# An antibody Fv against a GNAT-family acetyltransferase

The starting design is an antibody Fv that lays its heavy-chain CDR-H3 loop along a strand of the target, a GNAT-family acetyltransferase from Actinomadura madurae. All structures here are predicted, and the verdicts on binding are computed from them, not measured.

Target: MSPASPHFCFVADADGGPVGFVTGMVGPIGLFENRAGRIEDLFVLPAHRRRGLATELVDAAVAELGRRGVVVYNVEVPHDWRAGLAFWRRRRHWKQDAVVFSRYD

Starting design: VH: QVQLVQSGAEVKKPGSSVKVSCKASGGTSDNYILSWVRQAPGQGLEWMGRILVSKDLTNYAQKFQGRVTITADKSTSTAYMELSSLRSEDTAVYYCARQELSDKRVYELPMIVVWGQGTAVTVSS VL: DIQMTQSPSSLSASVGDRVTITCRASQSVHVFLSWYQQKPGKAPKLLIYAASTLQSGVPSRFSGSGSGTDFTLTITSLQPEDFATYYCQQYFTKVYTFGQGTKVEIK

Predicted complex (target, then binder):
Amino acid sequence: MSPASPHFCFVADADGGPVGFVTGMVGPIGLFENRAGRIEDLFVLPAHRRRGLATELVDAAVAELGRRGVVVYNVEVPHDWRAGLAFWRRRRHWKQDAVVFSRYD
Amino acid sequence: QVQLVQSGAEVKKPGSSVKVSCKASGGTSDNYILSWVRQAPGQGLEWMGRILVSKDLTNYAQKFQGRVTITADKSTSTAYMELSSLRSEDTAVYYCARQELSDKRVYELPMIVVWGQGTAVTVSS
Amino acid sequence: DIQMTQSPSSLSASVGDRVTITCRASQSVHVFLSWYQQKPGKAPKLLIYAASTLQSGVPSRFSGSGSGTDFTLTITSLQPEDFATYYCQQYFTKVYTFGQGTKVEIK
Repeated sequence: MSPASPHFCFVADADGGPVGFVTGMVGPIGLFENRAGRIEDLFVLPAHRRRGLATELVDAAVAELGRRGVVVYNVEVPHDWRAGLAFWRRRRHWKQDAVVFSRYD
Repeated sequence: QVQLVQSGAEVKKPGSSVKVSCKASGGTSDNYILSWVRQAPGQGLEWMGRILVSKDLTNYAQKFQGRVTITADKSTSTAYMELSSLRSEDTAVYYCARQELSDKRVYELPMIVVWGQGTAVTVSS
Repeated sequence: DIQMTQSPSSLSASVGDRVTITCRASQSVHVFLSWYQQKPGKAPKLLIYAASTLQSGVPSRFSGSGSGTDFTLTITSLQPEDFATYYCQQYFTKVYTFGQGTKVEIK
């Protein structure tokens, strides 16, 4: 039990082996102080895709963020990741809301 | 709280087999993984294999494939590891370790791992 | 089987020191890596799982980081009870593997 951790991880299991996971956090993200939630990583092994696991993982992460009292839910999707964009665009209640510009030094 | 109690120390001759037991008490589910791990004197931990008890599915480290057999008896809450064709380098302490799983396909990742006390196996002429 | 390589194999440190142990996997294990502590004559004790999640009852001076192939265990203020051997273990595949261990000794 780690009551101070802003992070969480959910795993999808097949026969005692991890086949996917989702991570996320609550914290001061943009204008929403400590009431914003973000889904950070979402991964499903290729052989286990198209079985609804990504949806189950996201649903678990959203439920956890809700339990933590967030008022906004964010995910950042790489602009050139077509499958990820398609996945998130199909989800109800999610809106493409902003563009992120990054600088790498 | 689950507790694991292993069978007692054994002295074996080369070429024979040993069967070590690991009995659980306090568990309420058959949805767990039971692993066997050994440690030769002065050496590191060496994972041997596991069984997913609810489905009777086993996986073995390549080094032990063909010599190790892991089984479980749900009615007695006891797992077994049998190692055949014993050699002196098989002299080690053998541990069982139990990892609880969730009944859900997707779950938050709390990991509960319980270890047995270890079973010394000595292989000598 | 996935190979796990720890560094260093041993180290000497004083009480109060910051200690760092690394573990490298031969292929990605994503976040599915655990750290164990073992004292002589005792069964191993789980410290950290999912690379960075501290097990209940483990002191906060222990922390883990990394994902993929490179992982680190850190003890921020070494205590007398922390002199032990530490192992990483991957559990991404159904054939688990331990690193060879790192012995932390009193200087």

Numbering runs sequentially along each chain. Heavy-chain Arg105, Tyr107 and Leu109 form backbone hydrogen bonds with target Asp13, Val11 and Cys9. CDR-H2 gathers around the target's Asp15 loop, while light-chain CDR-L1 rests against target Phe21.

## The central strand and its surroundings

What comes of heavy-chain Tyr107→Arg with light-chain Phe32→His? Both original rings touch target Val11; the tyrosine also meets Asp13, and the phenylalanine Pro18 and Phe21. The pair is expected to hurt badly. The complex can no longer be modelled reliably, perhaps because both replacements are too polar for the Val11 patch.

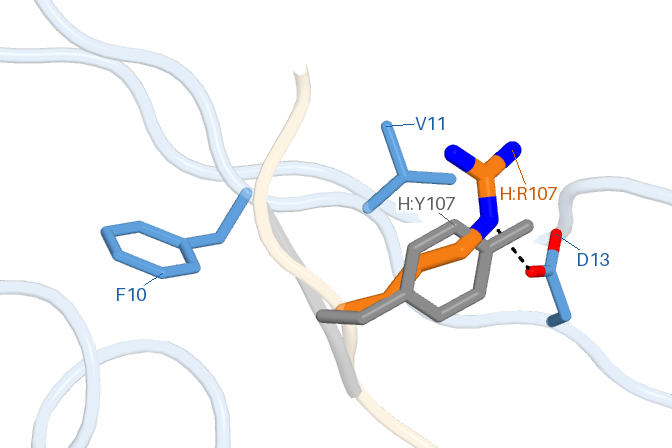
Heavy-chain Tyr107→Arg near target Phe10, Val11 and Asp13, with the old side chain gray, the new one orange and target residues blue. Here and below, any dashes link polar atoms that lie close in one sampled model; the discussion ignores those that don't recur across predictions.

How does heavy-chain Glu108→Leu fare with light-chain Ser52→Lys? The glutamate lies against target Phe10, near the like-charged Glu64, and the serine has no stable partner. This variant is expected to help and becomes the incumbent. Leu108 keeps the Phe10 contact without the charge, and Lys52 reaches target His7; either could contribute.

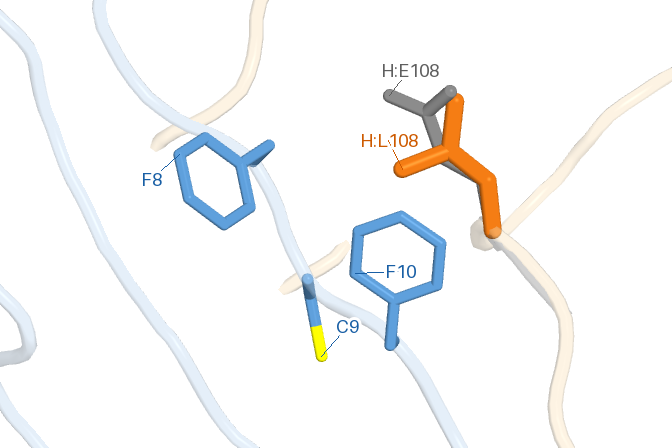
Heavy-chain Glu108→Leu beside target Phe8, Cys9 and Phe10.

Does light-chain Lys94→His change anything? The lysine rests on target Gly17. The edit is expected to hurt. Histidine only grazes the target from Ala14 to Gly17, suggesting that a long, flexible side chain fits this turn better.

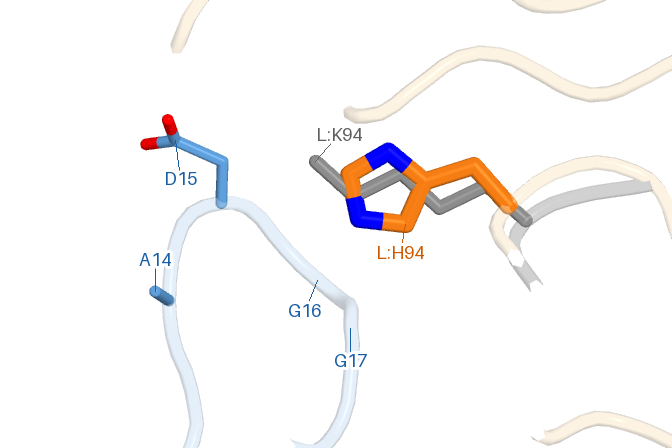
Light-chain Lys94→His near target Ala14 through Gly17.

What about heavy-chain Val106→Leu? Valine sits between target Phe10 and Ala12 on the strand and Glu56 and Leu57 on a helix. The extra carbon is expected to hurt. Leucine misses Phe10, and heavy-chain Arg105 loses target Arg51 and Leu53, as though the larger residue shifts the loop.

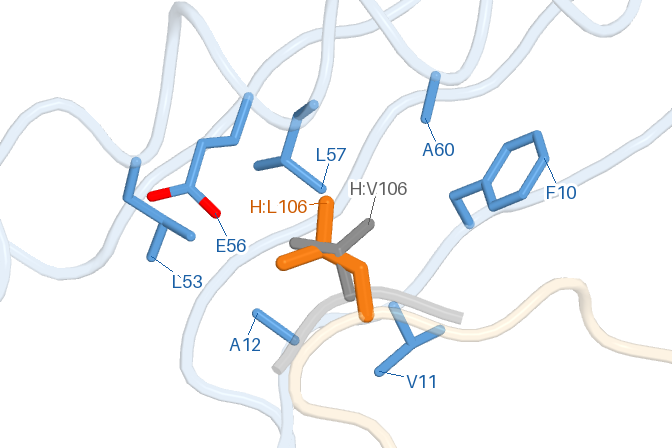
Heavy-chain Val106→Leu among target Phe10, Ala12, Glu56 and Leu57.

## Around the rim

What does light-chain Leu54→Phe do? The leucine makes a backbone hydrogen bond involving target Ser5. No real change is expected, so the incumbent stays. The ring lies along target Ala4, Ser5 and Pro6, a terminal stretch that may be too flexible to reward packing.

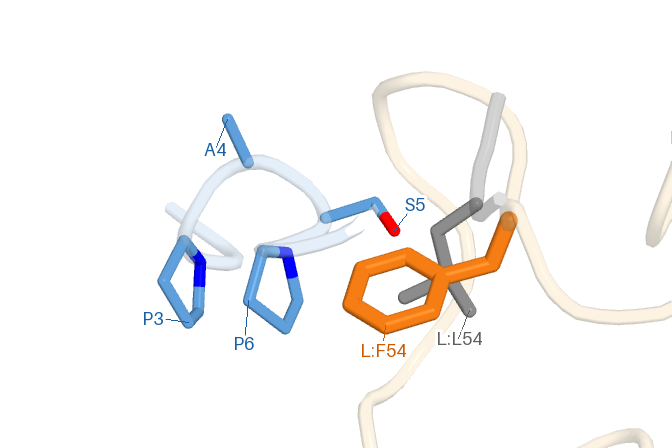
Light-chain Leu54→Phe beside target Pro3 through Pro6.

How do heavy-chain Leu101→Gln and light-chain Val31→Asn compare with the incumbent? The leucine skims target Asp13 and Gly16, while the valine contacts Phe21 and Thr23. Together they are expected to hurt. Gln101 remains marginal, Asn31 loses Thr23, and the light-chain bond to Ser5 disappears. Poorer nonpolar packing at 31 is plausible, though neither edit is tried alone.

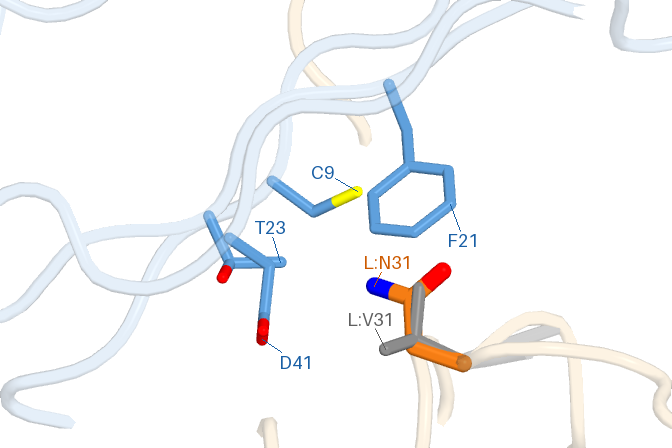
Light-chain Val31→Asn near target Phe21 and Thr23.

What follows from heavy-chain Lys55→His? The lysine forms a salt bridge with target Asp15. This swap is expected to hurt. Shorter and mostly uncharged, histidine hardly reaches the aspartate, and heavy-chain Leu57 loses it too. A new hydrogen bond from light-chain Lys94 to the Asp15 backbone apparently cannot compensate.

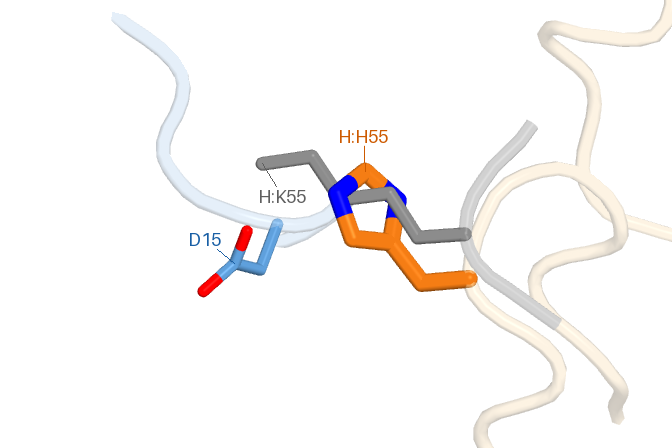
Heavy-chain Lys55→His beside target Asp15.

## CDR-H3 and the neighbouring loops

Does heavy-chain Pro110→Thr matter? The proline has no lasting contact with the target. The edit is expected to help, giving a new incumbent. Threonine has no lasting contact either, and a few interactions elsewhere vanish, so contacts do not explain the gain. Removing proline's backbone constraint might let the loop settle differently.

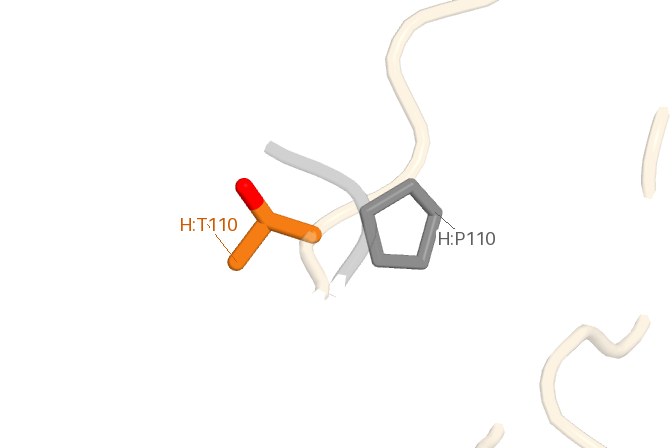
Heavy-chain Pro110→Thr, with no target residue close enough to draw.

What happens with heavy-chain Leu57→Arg and light-chain Phe32→Trp? The leucine leans on target Asp15, and the phenylalanine covers Val11, Pro18 and Phe21. The combination is expected to hurt a great deal. Arg57 makes no salt bridge and scarcely meets Asp15, which also loses heavy-chain Arg50 and light-chain Lys94. Trp32 adds target Gly20, but light-chain Val31 loses Thr23. Either bulkier residue may displace its neighbours.

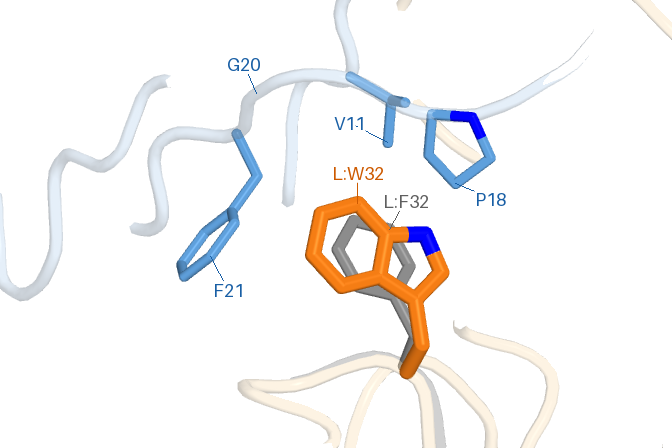
Light-chain Phe32→Trp against target Val11, Pro18, Gly20 and Phe21.

Where do heavy-chain Tyr107→Gly and Leu108→Gly leave the design? These side chains cover target Val11 and Asp13, and Phe10, respectively. Removing them is expected to hurt severely. Gly107 retains the backbone bond to Val11, but the packing is largely gone. Strand pairing alone seems insufficient, and two glycines may also loosen the loop.

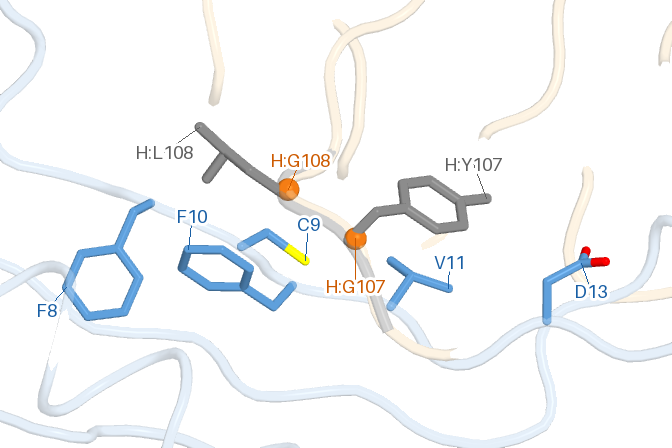
Heavy-chain Tyr107→Gly and Leu108→Gly along target Phe8 to Val11 and Asp13.

What if heavy-chain Leu108→Glu and light-chain Lys52→Ser restore the starting residues? Leucine touches target Phe10, while lysine touches His7 and now forms a salt bridge with Glu40. The reversal is expected to make little difference, and the incumbent stands. Glu108 still meets Phe10, again near Glu64, and Ser52 loses both partners. The pair's earlier advantage therefore looks uncertain, or dependent on the residue at heavy-chain 110.

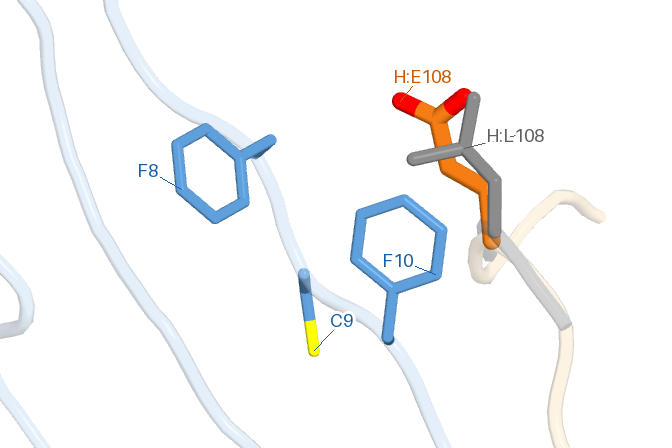
Heavy-chain Leu108→Glu beside target Phe8, Cys9 and Phe10.

What is the effect of heavy-chain Arg105→Phe with light-chain Tyr96→Leu? The arginine bonds to the backbone of target Arg51 and pairs with Glu56; the tyrosine just brushes Gly16. This variant is expected to hurt sharply. No dependable binding arrangement emerges, so contacts cannot show which edit is responsible.

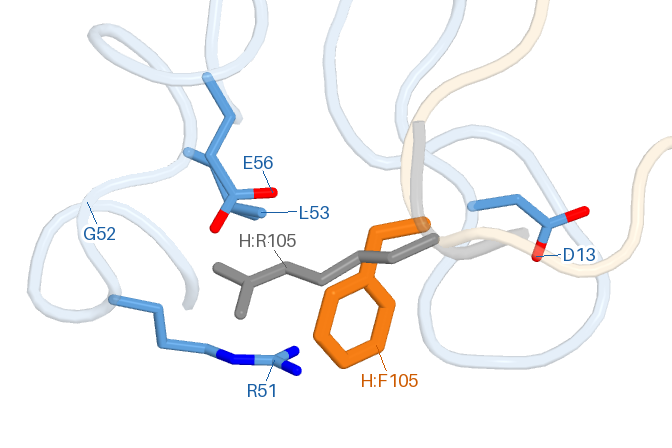
Heavy-chain Arg105→Phe near target Asp13, Arg51, Leu53 and Glu56.

How about heavy-chain Leu109→Tyr? Leucine pairs with the backbone of target Cys9 and packs against Cys9 and Val11. Tyrosine is expected to hurt. It keeps the same contacts, which leaves the loss unexplained, although the ring may fit less comfortably.

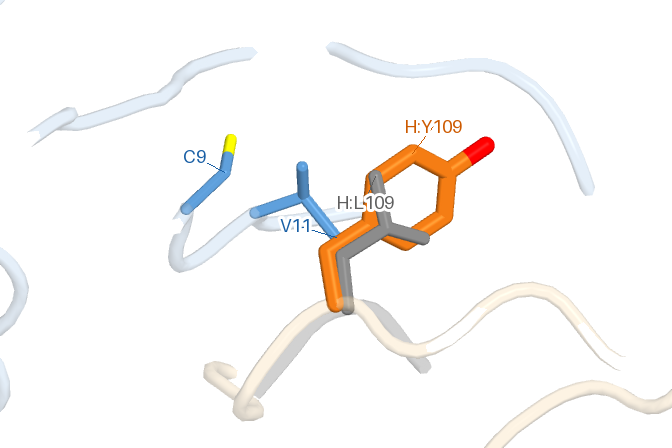
Heavy-chain Leu109→Tyr beside target Cys9 and Val11.

## The strand's ends and the adjoining helix

What do heavy-chain Leu101→Ile and light-chain Thr53→Ile bring? The leucine grazes target Gly16, and the threonine only skirts Ser5, His7 and Phe8. They are expected to help, and both carry forward. Ile101 stays peripheral, Ile53 packs against His7 and Phe8, and heavy-chain Arg105 regains its backbone bond to Asp13. Nonpolar contact with the two rings is a likely contributor, though the edits are not separated.

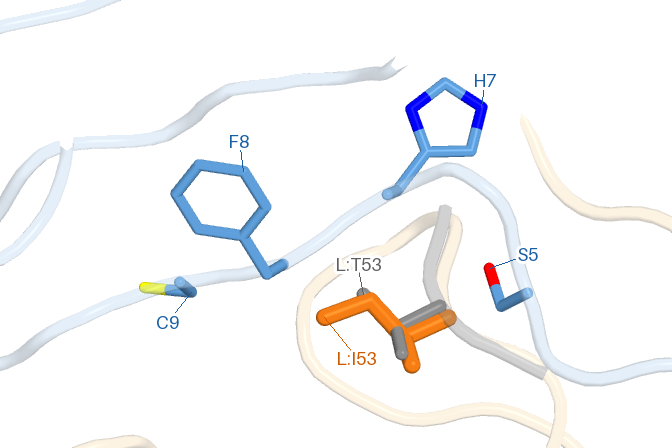
Light-chain Thr53→Ile near target Ser5, His7, Phe8 and Cys9.

How does heavy-chain Arg105→Tyr perform with light-chain Leu54→Thr? The arginine engages target Asp13, Arg51, Leu53 and Glu56, while the leucine hardly contacts Ser5. Binding is expected to stay about level, and the incumbent remains. Tyr105 keeps the Asp13 backbone bond and packs on Ala12, Asp13, Val19 and Leu53; Thr54 stays marginal. Packing may thus replace the salt bridge, so a ring at 105 does not by itself explain the Phe105 variant.

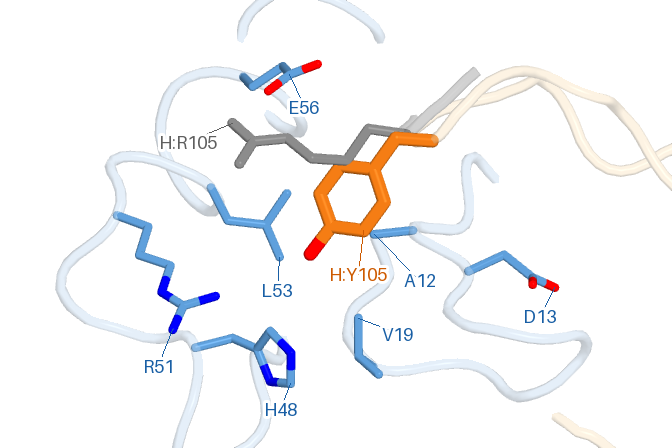
Heavy-chain Arg105→Tyr among target Ala12, Asp13, Val19, Leu53 and Glu56.

What results from heavy-chain Val106→Arg? Valine occupies the pocket formed by target Phe10, Ala12, Glu56 and Leu57. The edit is expected to hurt greatly. Arginine leaves these contacts and merely brushes Val11, while heavy-chain Arg105 again loses Arg51 and Leu53. As with leucine, the pocket appears too small, and charge probably worsens the mismatch.

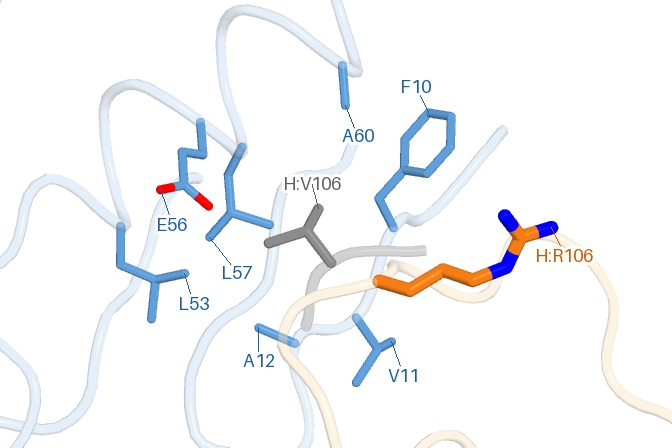
Heavy-chain Val106→Arg near target Phe10, Val11, Ala12, Glu56 and Leu57.

## What this target wants

The best design carries heavy-chain Leu101→Ile, Glu108→Leu and Pro110→Thr, plus light-chain Ser52→Lys and Thr53→Ile. It is predicted to bind far better than the start, with a confidently modelled interface.

Final design: VH: QVQLVQSGAEVKKPGSSVKVSCKASGGTSDNYILSWVRQAPGQGLEWMGRILVSKDLTNYAQKFQGRVTITADKSTSTAYMELSSLRSEDTAVYYCARQEISDKRVYLLTMIVVWGQGTAVTVSS VL: DIQMTQSPSSLSASVGDRVTITCRASQSVHVFLSWYQQKPGKAPKLLIYAAKILQSGVPSRFSGSGSGTDFTLTITSLQPEDFATYYCQQYFTKVYTFGQGTKVEIK

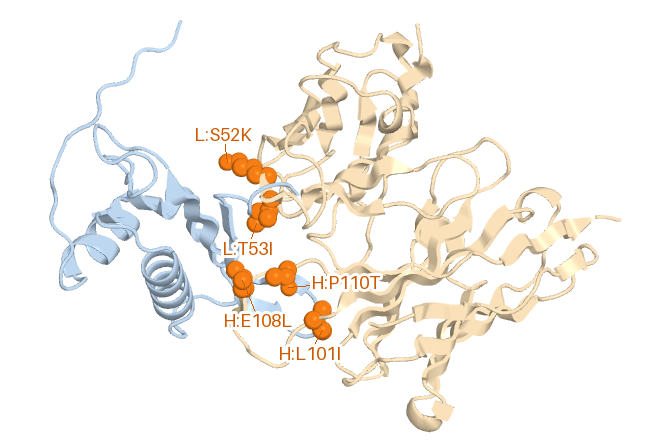
The final complex, with the target pale blue, the binder pale orange and side chains that differ from the start as orange spheres.

The predictions favor a CDR-H3 that pairs with the target strand from Cys9 to Asp13 and covers it with well-fitted side chains. On the heavy chain, that means small, nonpolar Val106 in the pocket, Leu109 rather than tyrosine, and Thr110 rather than proline. Tyr107 is worth keeping, although it is only changed alongside other edits. Position 108 accepts leucine or glutamate, position 105 appears to accept arginine or tyrosine, and Lys55 supplies the positive partner for target Asp15.

On the light chain, the predictions favor Lys94 at the target's turn and, on evidence from paired edits, Val31 and Phe32 over target Phe21 and Ile53 against His7 and Phe8. Position 54 seems permissive. They disfavor enlarging heavy-chain 106, stripping 107 and 108 to glycine, and putting histidine in place of either lysine at the Asp15 loop.